Q: The target is an MD-2-related lipid-recognition domain-containing protein from Drosophila guanche: MAHKMSPLVRIVVILHLIMEIHSRFEFTNVNCTLVNKKFGEFDYCYLKSVNRTYKYMSIKLKVYELPIRAMQINMELSKRFNGYKPFLYNITFDACKFFVNPNSSPVAKFFYESFMTYSSVNHSCPYNHNFICEKLPAGFVNERFTRILPFPDGQYLLETRWLRMVSFLELNV

The starting design is an 82-residue minibinder: MSKEFLRFFLRAAIKDNPGNPEIQREAQALLDNSDKFSVDELFERVQKLQRKVNREQVEDLSADGDGRAEDFVPIRRRFRIR

The predicted pose of the binder on its target:
Amino acid sequence: MAHKMSPLVRIVVILHLIMEIHSRFEFTNVNCTLVNKKFGEFDYCYLKSVNRTYKYMSIKLKVYELPIRAMQINMELSKRFNGYKPFLYNITFDACKFFVNPNSSPVAKFFYESFMTYSSVNHSCPYNHNFICEKLPAGFVNERFTRILPFPDGQYLLETRWLRMVSFLELNV
Amino acid sequence: MSKEFLRFFLRAAIKDNPGNPEIQREAQALLDNSDKFSVDELFERVQKLQRKVNREQVEDLSADGDGRAEDFVPIRRRFRIR
């Protein structure tokens, strides 16, 4: 007699960035949330302003259930008009396939490259460690958003939802 | 906002939706005819396409998905171009 599928494991991480640019990118806020605290917790999630021209972001997600072999990411871009409204991009994709071939999702690749070199999320699955982004400087992100893909004036919100998945085939082993 | 900015998102939509020929054809048609639209008209058509993409991806995930973990890390971004 076959067993039914086990409970689905979900970890929700929404990335909120409000940038203020004086011809440059600026982090204005970050907020980190977990839907199910049994599967992880944020050790920290903050913006630090060292001085008027040097700000950085640091995030650490402690993951209790490793390894992560399957993960989806939803990436939603919003722009502030009269409130935040969806803006040109909202997509969900297989993160593990994306890490192997980032060119498969060019907008996701653009955002991923804004933080990957400051993070432990910089390689193909599986992940056997915590998710960490350390001291990501606003100046590094600025080059990407003003020169590589110049964003129009405005305030933006990037939300990312990172969903850990467990397939029923893995659970039947 | 420039047309090249919008064309980047149209090209991305084609690659992001490899199993959806209707989305790919629609995005390619907007790309091929992008010179015939004003920037504002092109923006609205790209927005409409993205809403369709999002609806269809939500439906696909519901049919396929074994998991519903949601990650929430809000990052707010503001910038001004001069």
């Amino acid at each position: 007699m076959a067993h039914k599928m086990s409970p689905l494991v979900r970890i929700v991480v929404i990335l909120h960035l409000i940038m203020e640019i004086h011809s440059r990118f600026e982090f204005t806020n970050v907020n980190c949330t977990l839907v199910n605290k049994k599967f992880g917790e944020f050790d920290y999630c903050y913006l630090k302003s060292v001085n008027r021209t040097y700000k950085y972001m640091s995030i650490k997600l402690k993951v209790y259930e490793l390894p992560i072999r399957a993960m989806q990411i939803n990436m939603e871009l919003s722009k502030r008009f009269n409130g935040y409204k969806p803006f040109l991009y909202n997509i969900t994709f297989d993160a593990c396939k994306f890490f192997v071939n980032p060119n498969s999702s060019p907008v996701a690749k653009f955002f991923y490259e804004s933080f990957m070199t400051y993070s432990s999320v910089n390689h193909s699955c599986p992940y056997n460690h915590n998710f960490i982004c350390e001291k990501l400087p606003a100046g590094f992100v600025n080059e990407r958003f003003t020169r590589i893909l110049p964003f129009p004036d405005g305030q933006y919100l990037l939300e990312t939802r990172w969903l850990r998945m467990v397939s029923f085939l893995e659970l039947n082993v | 906002m420039s047309k090249e900015f919008l064309r980047f998102f149209l090209r991305a939509a084609i690659k992001d939706n490899p199993g959806n020929p209707e989305i790919q054809r629609e995005a390619q048609a907007l790309l091929d005819n992008s010179d015939k639209f004003s920037v504002d008209e092109l923006f609205e058509r790209v927005q409409k396409l993205q809403r369709k993409v999002n609806r269809e991806q939500v439906e696909d995930l519901s049919a396929d998905g074994d998991g519903r973990a949601e990650d929430f890390v809000p990052i707010r971004r503001r910038f001004r171009i001069r």

Where do they meet?

A: Binder helices 1 and 3 cover a largely hydrophobic target surface around F87, L88, P106 and L149 to P152. A binder strand reaches target F42, F25 and L157. Every structure and binding effect discussed here is a prediction, not a measurement.

Q: Call the best design so far the parent. The first step combines F5Y, D16W and V73D. Binder F5 nestles among target F87, L88 and L149 to P152, D16 hydrogen-bonds to target S105, and V73 touches target F42. Do these edits compromise binding?

A: Yes, predicted binding falls sharply. No reliable pose emerges, so the contacts cannot say why.

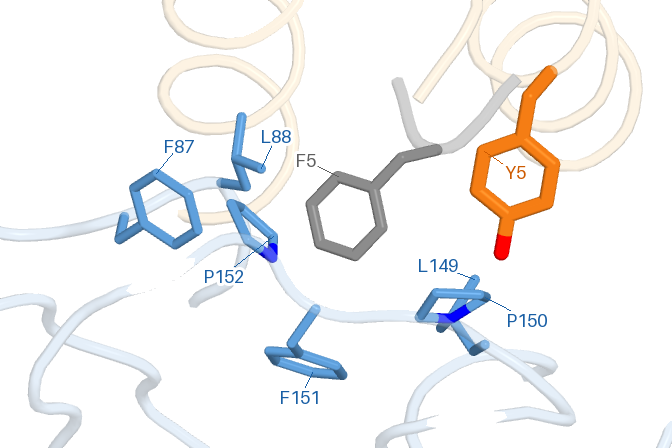
F5Y overlaid on the parent's pose, with the old side chain gray, the new one orange and target residues, including F87, L88 and F151, blue. Throughout, dashed lines are the polar contacts of just the one model drawn; some don't hold up in repeat predictions, and the text doesn't count them.

Q: Should I expect F5Y alone, in that same hydrophobic cluster, to leave binding intact or change it?

A: Expect a large change for the worse. Y5 trades target F87 and P150 for Y89, and binder F8 and F9 lose target V107. The added hydroxyl probably suits this nonpolar pocket poorly.

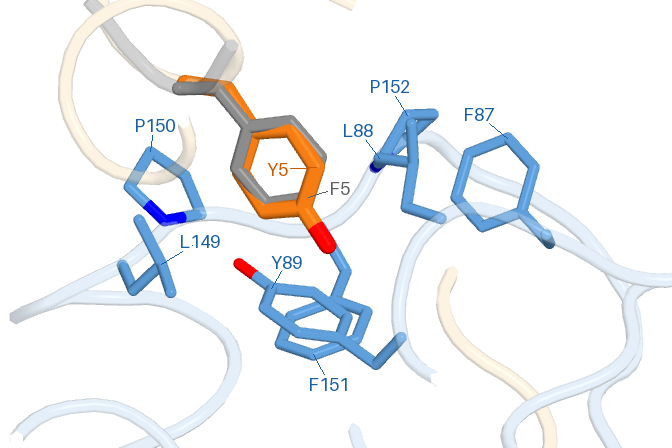
F5Y among target F87, L88, Y89 and L149 to P152.

Q: Binder F9 rests against target L88, Y89 and V107. Would swapping the parent for F9V improve our hit?

A: No, it is a large predicted setback. V9 keeps target L88 and Y89 but misses V107, and binder A12 loses target P106. Valine seems too short to span the patch.

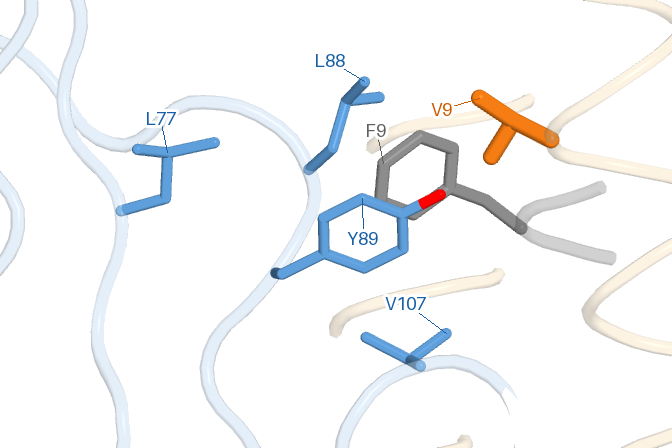
F9V with target L77, L88, Y89 and V107.

Q: Binder M1 touches target F87 and P152, while binder L6 and V46 touch target L88. True or false: M1F, L6V and V46T together cost binding.

A: True, the prediction is weaker. The binder shifts, and V6 only grazes target L88, though F1 and T46 keep their partners. Looser packing may contribute, but the edits are not separated here.

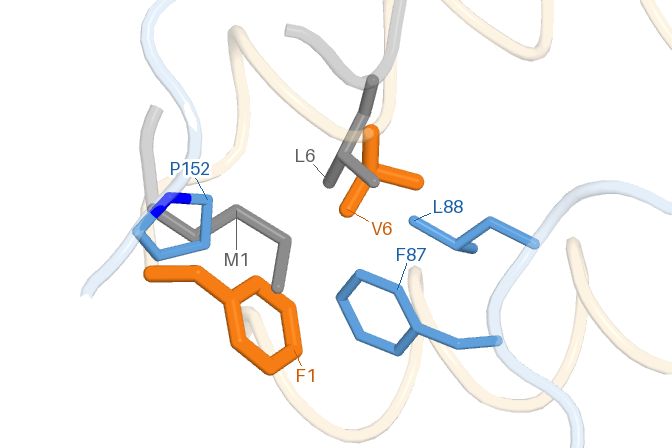
M1F and L6V beside target F87, L88 and P152.

Q: Binder V73 leans on target F42. Say whether V73A raises binding.

A: It does in the prediction, and this becomes the parent. A73 touches target F42 and L61. Binder R68 and E70 gain backbone hydrogen bonds to target V166 and R164, and binder D71 gains a salt bridge to target R161. The smaller side chain probably lets the strand settle against the target's strands.

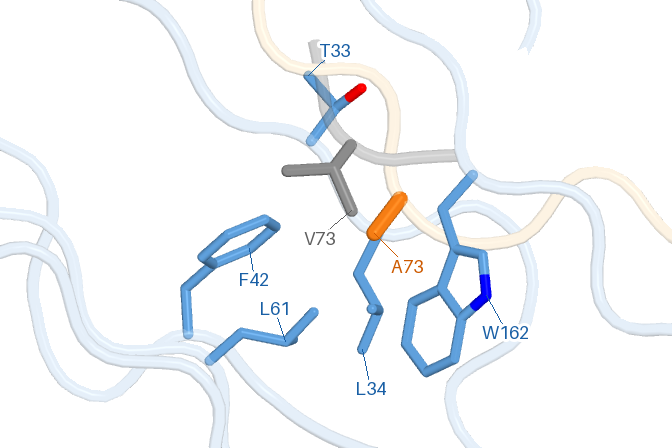
V73A near target F42, L61 and W162, with the old binder overlaid on the new pose.

Q: Binder F9 contacts target L88, Y89 and V107, while binder D16 and Q50 hydrogen-bond to target S105 and the N90 backbone, respectively. Do F9W, D16V and Q50N compromise binding?

A: Yes, modelled binding drops steeply. W9 keeps only target Y89, V16 touches target P106, and N50 bonds to the target's L88 backbone instead. Both reduced packing and altered hydrogen bonding may matter.

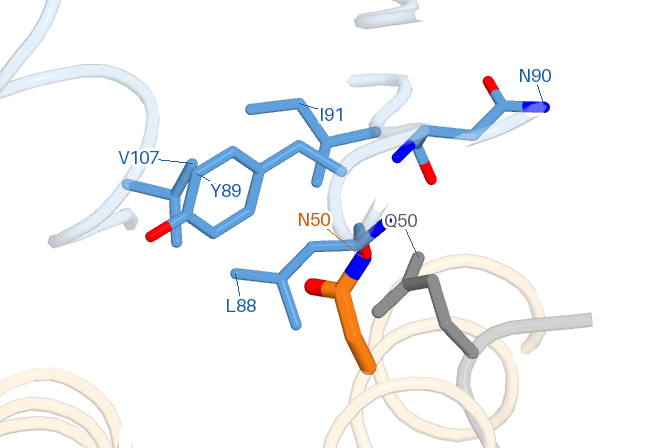
Q50N with target L88, Y89, N90 and I91.

Q: Binder F72 lies against target L34, F39, G40, L61 and W162. Should I expect F72L to leave binding intact or change it?

A: Expect it roughly intact, so the parent stays. L72 keeps the backbone bonds to target V35 and W162 and touches target N36, F39, W162 and R164. With the backbone paired, the ring appears dispensable.

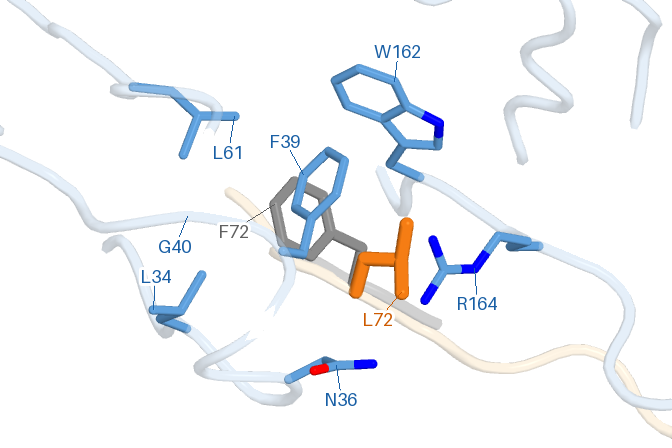
F72L among target L34, N36, F39, W162 and R164.

Q: Binder F5 sits between target F87, L88 and the L149 to P152 loop. Would F5V improve our hit?

A: No, the computed setback is large. V5 makes only glancing contact with target L88, P150 and F151. Given the tyrosine result, the pocket seems to need both bulk and a nonpolar tip.

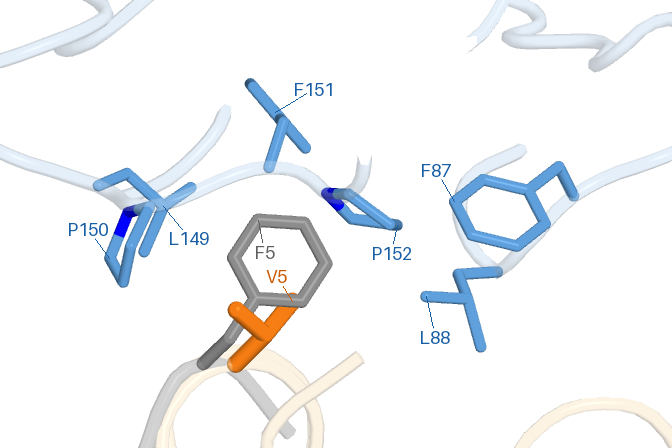
F5V with target F87, L88 and L149 to P152.

Q: Binder D16 bonds to target S105, N54 touches target N90, and D71 pairs with target R161. True or false: D16Y, N54L and D71I cost binding.

A: True, much of the predicted binding is lost, and no dependable pose remains. Replacing these polar contacts together may be too much, but no single edit can be blamed.

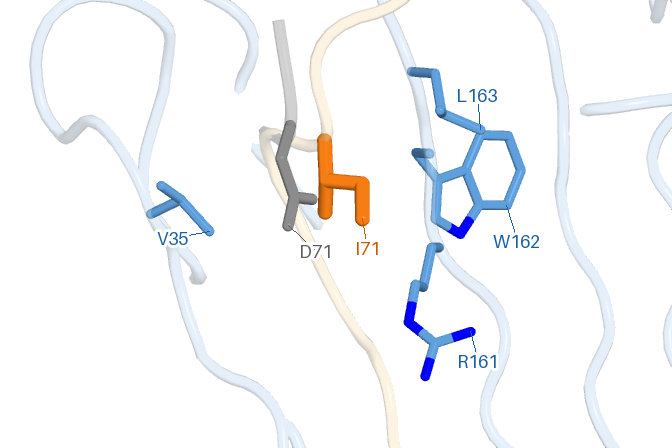
D71I near target V35, R161, W162 and L163.

Q: Binder R82 hydrogen-bonds through its backbone to target R24. Say whether R82K raises binding.

A: It doesn't; predicted binding is flat, and the parent stays. K82 still pairs with the target's R24 backbone, which presumably works with either side chain.

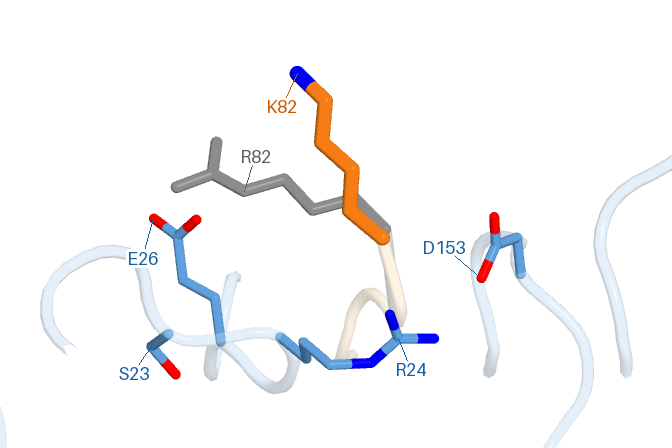
R82K beside target S23, R24, E26 and D153.

Q: Binder R76 lies along target L157 and forms a salt bridge with target E159. Does R76I compromise binding?

A: Yes, computed binding weakens. I76 still touches both and keeps its backbone bond to target N31, but cannot form the salt bridge. That missing charge pair is the likely cost.

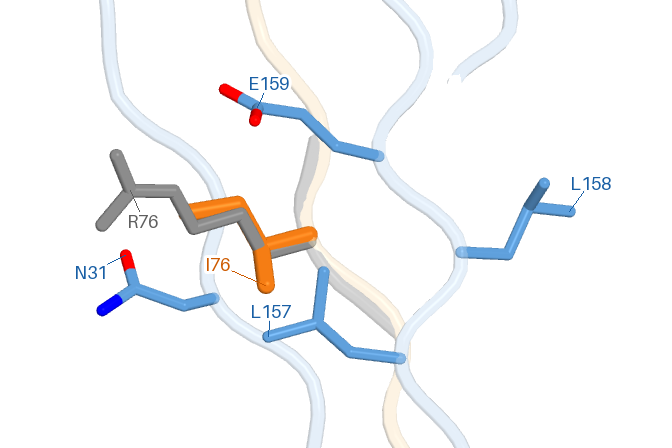
R76I with target N31, L157 and E159.

Q: Binder A12 touches target P106, E70 pairs with the target's R164 backbone, and R77 touches target M57 and bonds to target T160. Should I expect A12V, E70N and R77Y to change binding?

A: Yes, for the worse, as modelled. N70 keeps its pairing, and Y77 packs more widely but loses the bond to target T160. V12 only brushes target V107, and binder F8 loses target P106 and V107. Crowding at helix 1 is one possible cause.

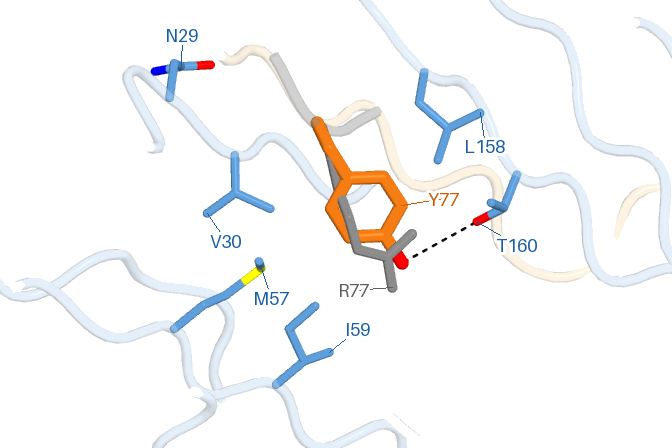
R77Y among target V30, M57, L158 and T160.

Q: Binder R78 contacts target N29, Y84 and L157. Would R78A improve our hit?

A: No, it is a lateral move in the prediction and is not kept. A78 loses target Y84 and L157 but retains backbone bonds to target T28 and N29, suggesting that the backbone matters most here.

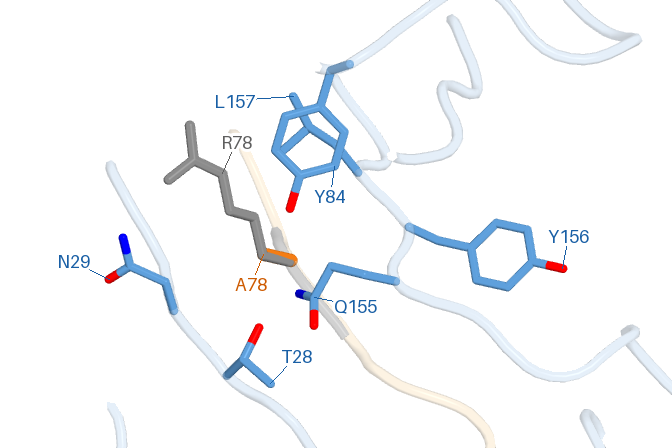
R78A with target T28, N29, Y84 and L157.

Q: Binder F5 fills the pocket by target L88, D16 bonds to target S105, and F72 touches target F39 and W162. True or false: F5W, D16Y and F72G cost binding.

A: True, the predicted loss is large, with no trustworthy pose. Oversized helix residues or a floppier strand could be responsible.

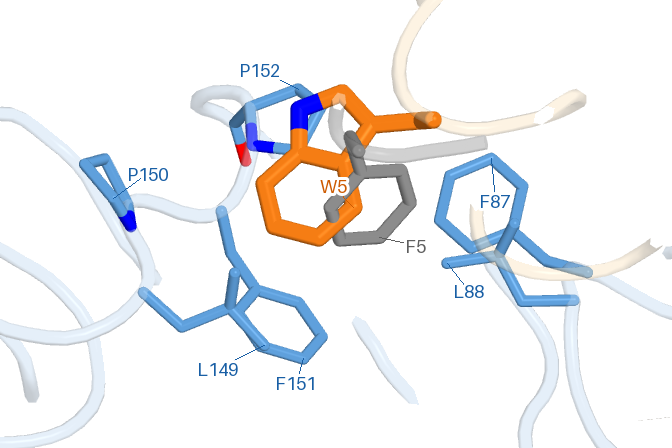
F5W with target F87, L88 and L149 to P152.

Q: Binder M1 rests on target F87 and P152. Say whether M1F alone raises binding.

A: It doesn't; it greatly lowers predicted binding. F1 touches the same residues, so the contacts do not explain the drop.

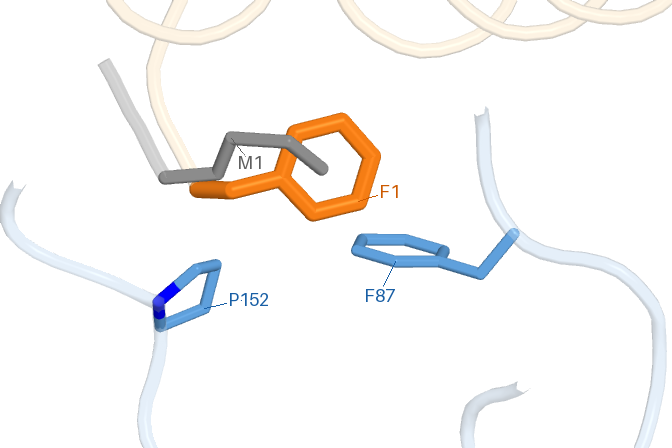
M1F beside target F87 and P152.

Q: Binder G19 has no steady partner, D71 pairs with target R161, and P74 touches target T33 and V35. Do G19K, D71A and P74A compromise binding?

A: No, predicted binding improves, and all three enter the parent. K19 makes no lasting contact, A71 gives up the salt bridge, and A74 keeps its backbone bond to target T33. Binder F72 and A73 gain backbone bonds to target N36 and W162. Removing proline may help the strand pair, though no edit is isolated.

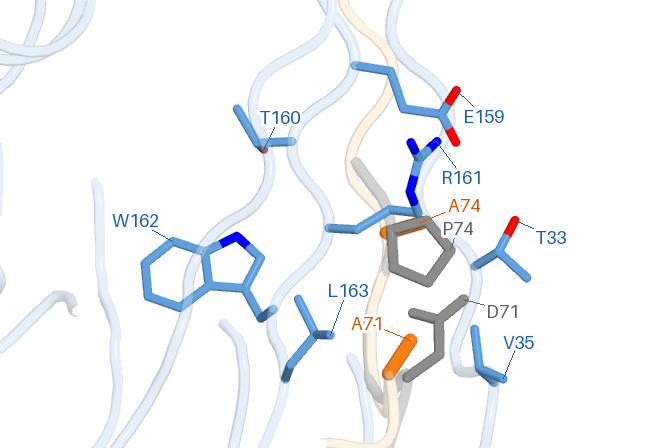
P74A and D71A with target T33, V35, R161 and W162.

Q: Binder Q47 bonds to the backbone of target P86 and L88, E70 pairs with target R164, and R76 bridges to target E159. Should I expect Q47M, E70K and R76L to leave binding intact?

A: No, expect it to weaken. The pose moves: M47 packs without those hydrogen bonds, K70 has no stable contact, and L76 meets target N74 instead. Losing polar anchors probably lets the strand slip.

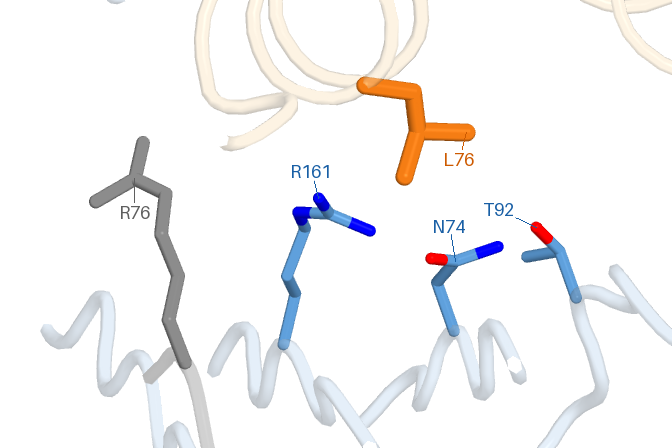
R76L with target N74, T92 and R161, with the old binder overlaid on the new pose.

Q: Binder A69 touches target L163 and M165. Would A69Y improve our hit?

A: No, computed binding is about level, and the parent stays. Y69 also reaches target M71, Q72 and R164, but the extra contact apparently adds little.

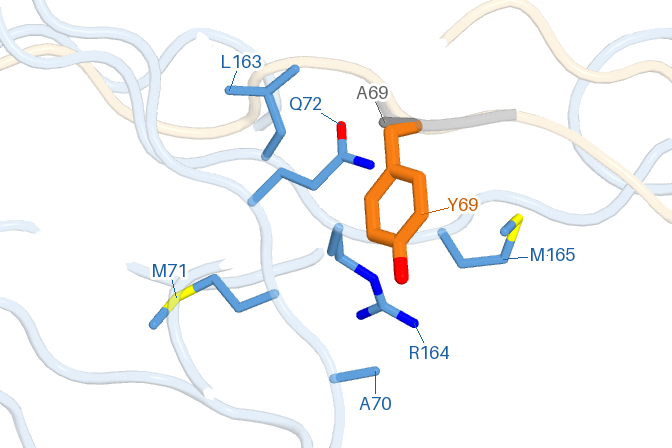
A69Y among target M71, Q72, L163, R164 and M165.

Q: Which design comes out best overall?

A: The one carrying G19K, D71A, V73A and P74A, predicted to bind far better than the start: MSKEFLRFFLRAAIKDNPKNPEIQREAQALLDNSDKFSVDELFERVQKLQRKVNREQVEDLSADGDGRAEAFAAIRRRFRIR

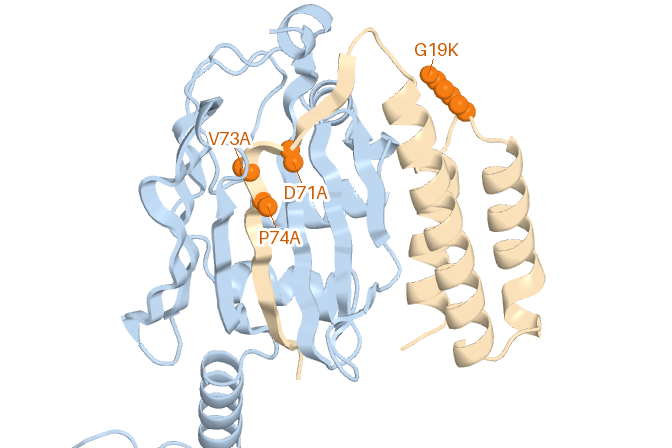
The final complex, with the target pale blue, the binder pale orange and side chains that differ from the start as orange spheres.

Q: What does this target want from a binder?

A: The predictions favor closely fitted hydrophobic residues on the helical side: binder F5 between target L88 and the L149 to P152 loop, F9 reaching target V107, and methionine at position 1. They disfavor valine at 5 or 9, tyrosine at 5 and phenylalanine at 1. Keeping the hydrogen bonds of binder D16, Q47 and Q50 looks prudent, though that evidence comes only from combined edits.

Along the binder strand, they favor backbone pairing with the target, alanine over valine at 73, and arginine at 76 facing target E159, where a hydrophobic replacement fares worse. Alanines at 71 and 74 are favored as a set with K19. Binder positions 69, 72, 78 and 82 tolerate the single edits tried, without predicted gain.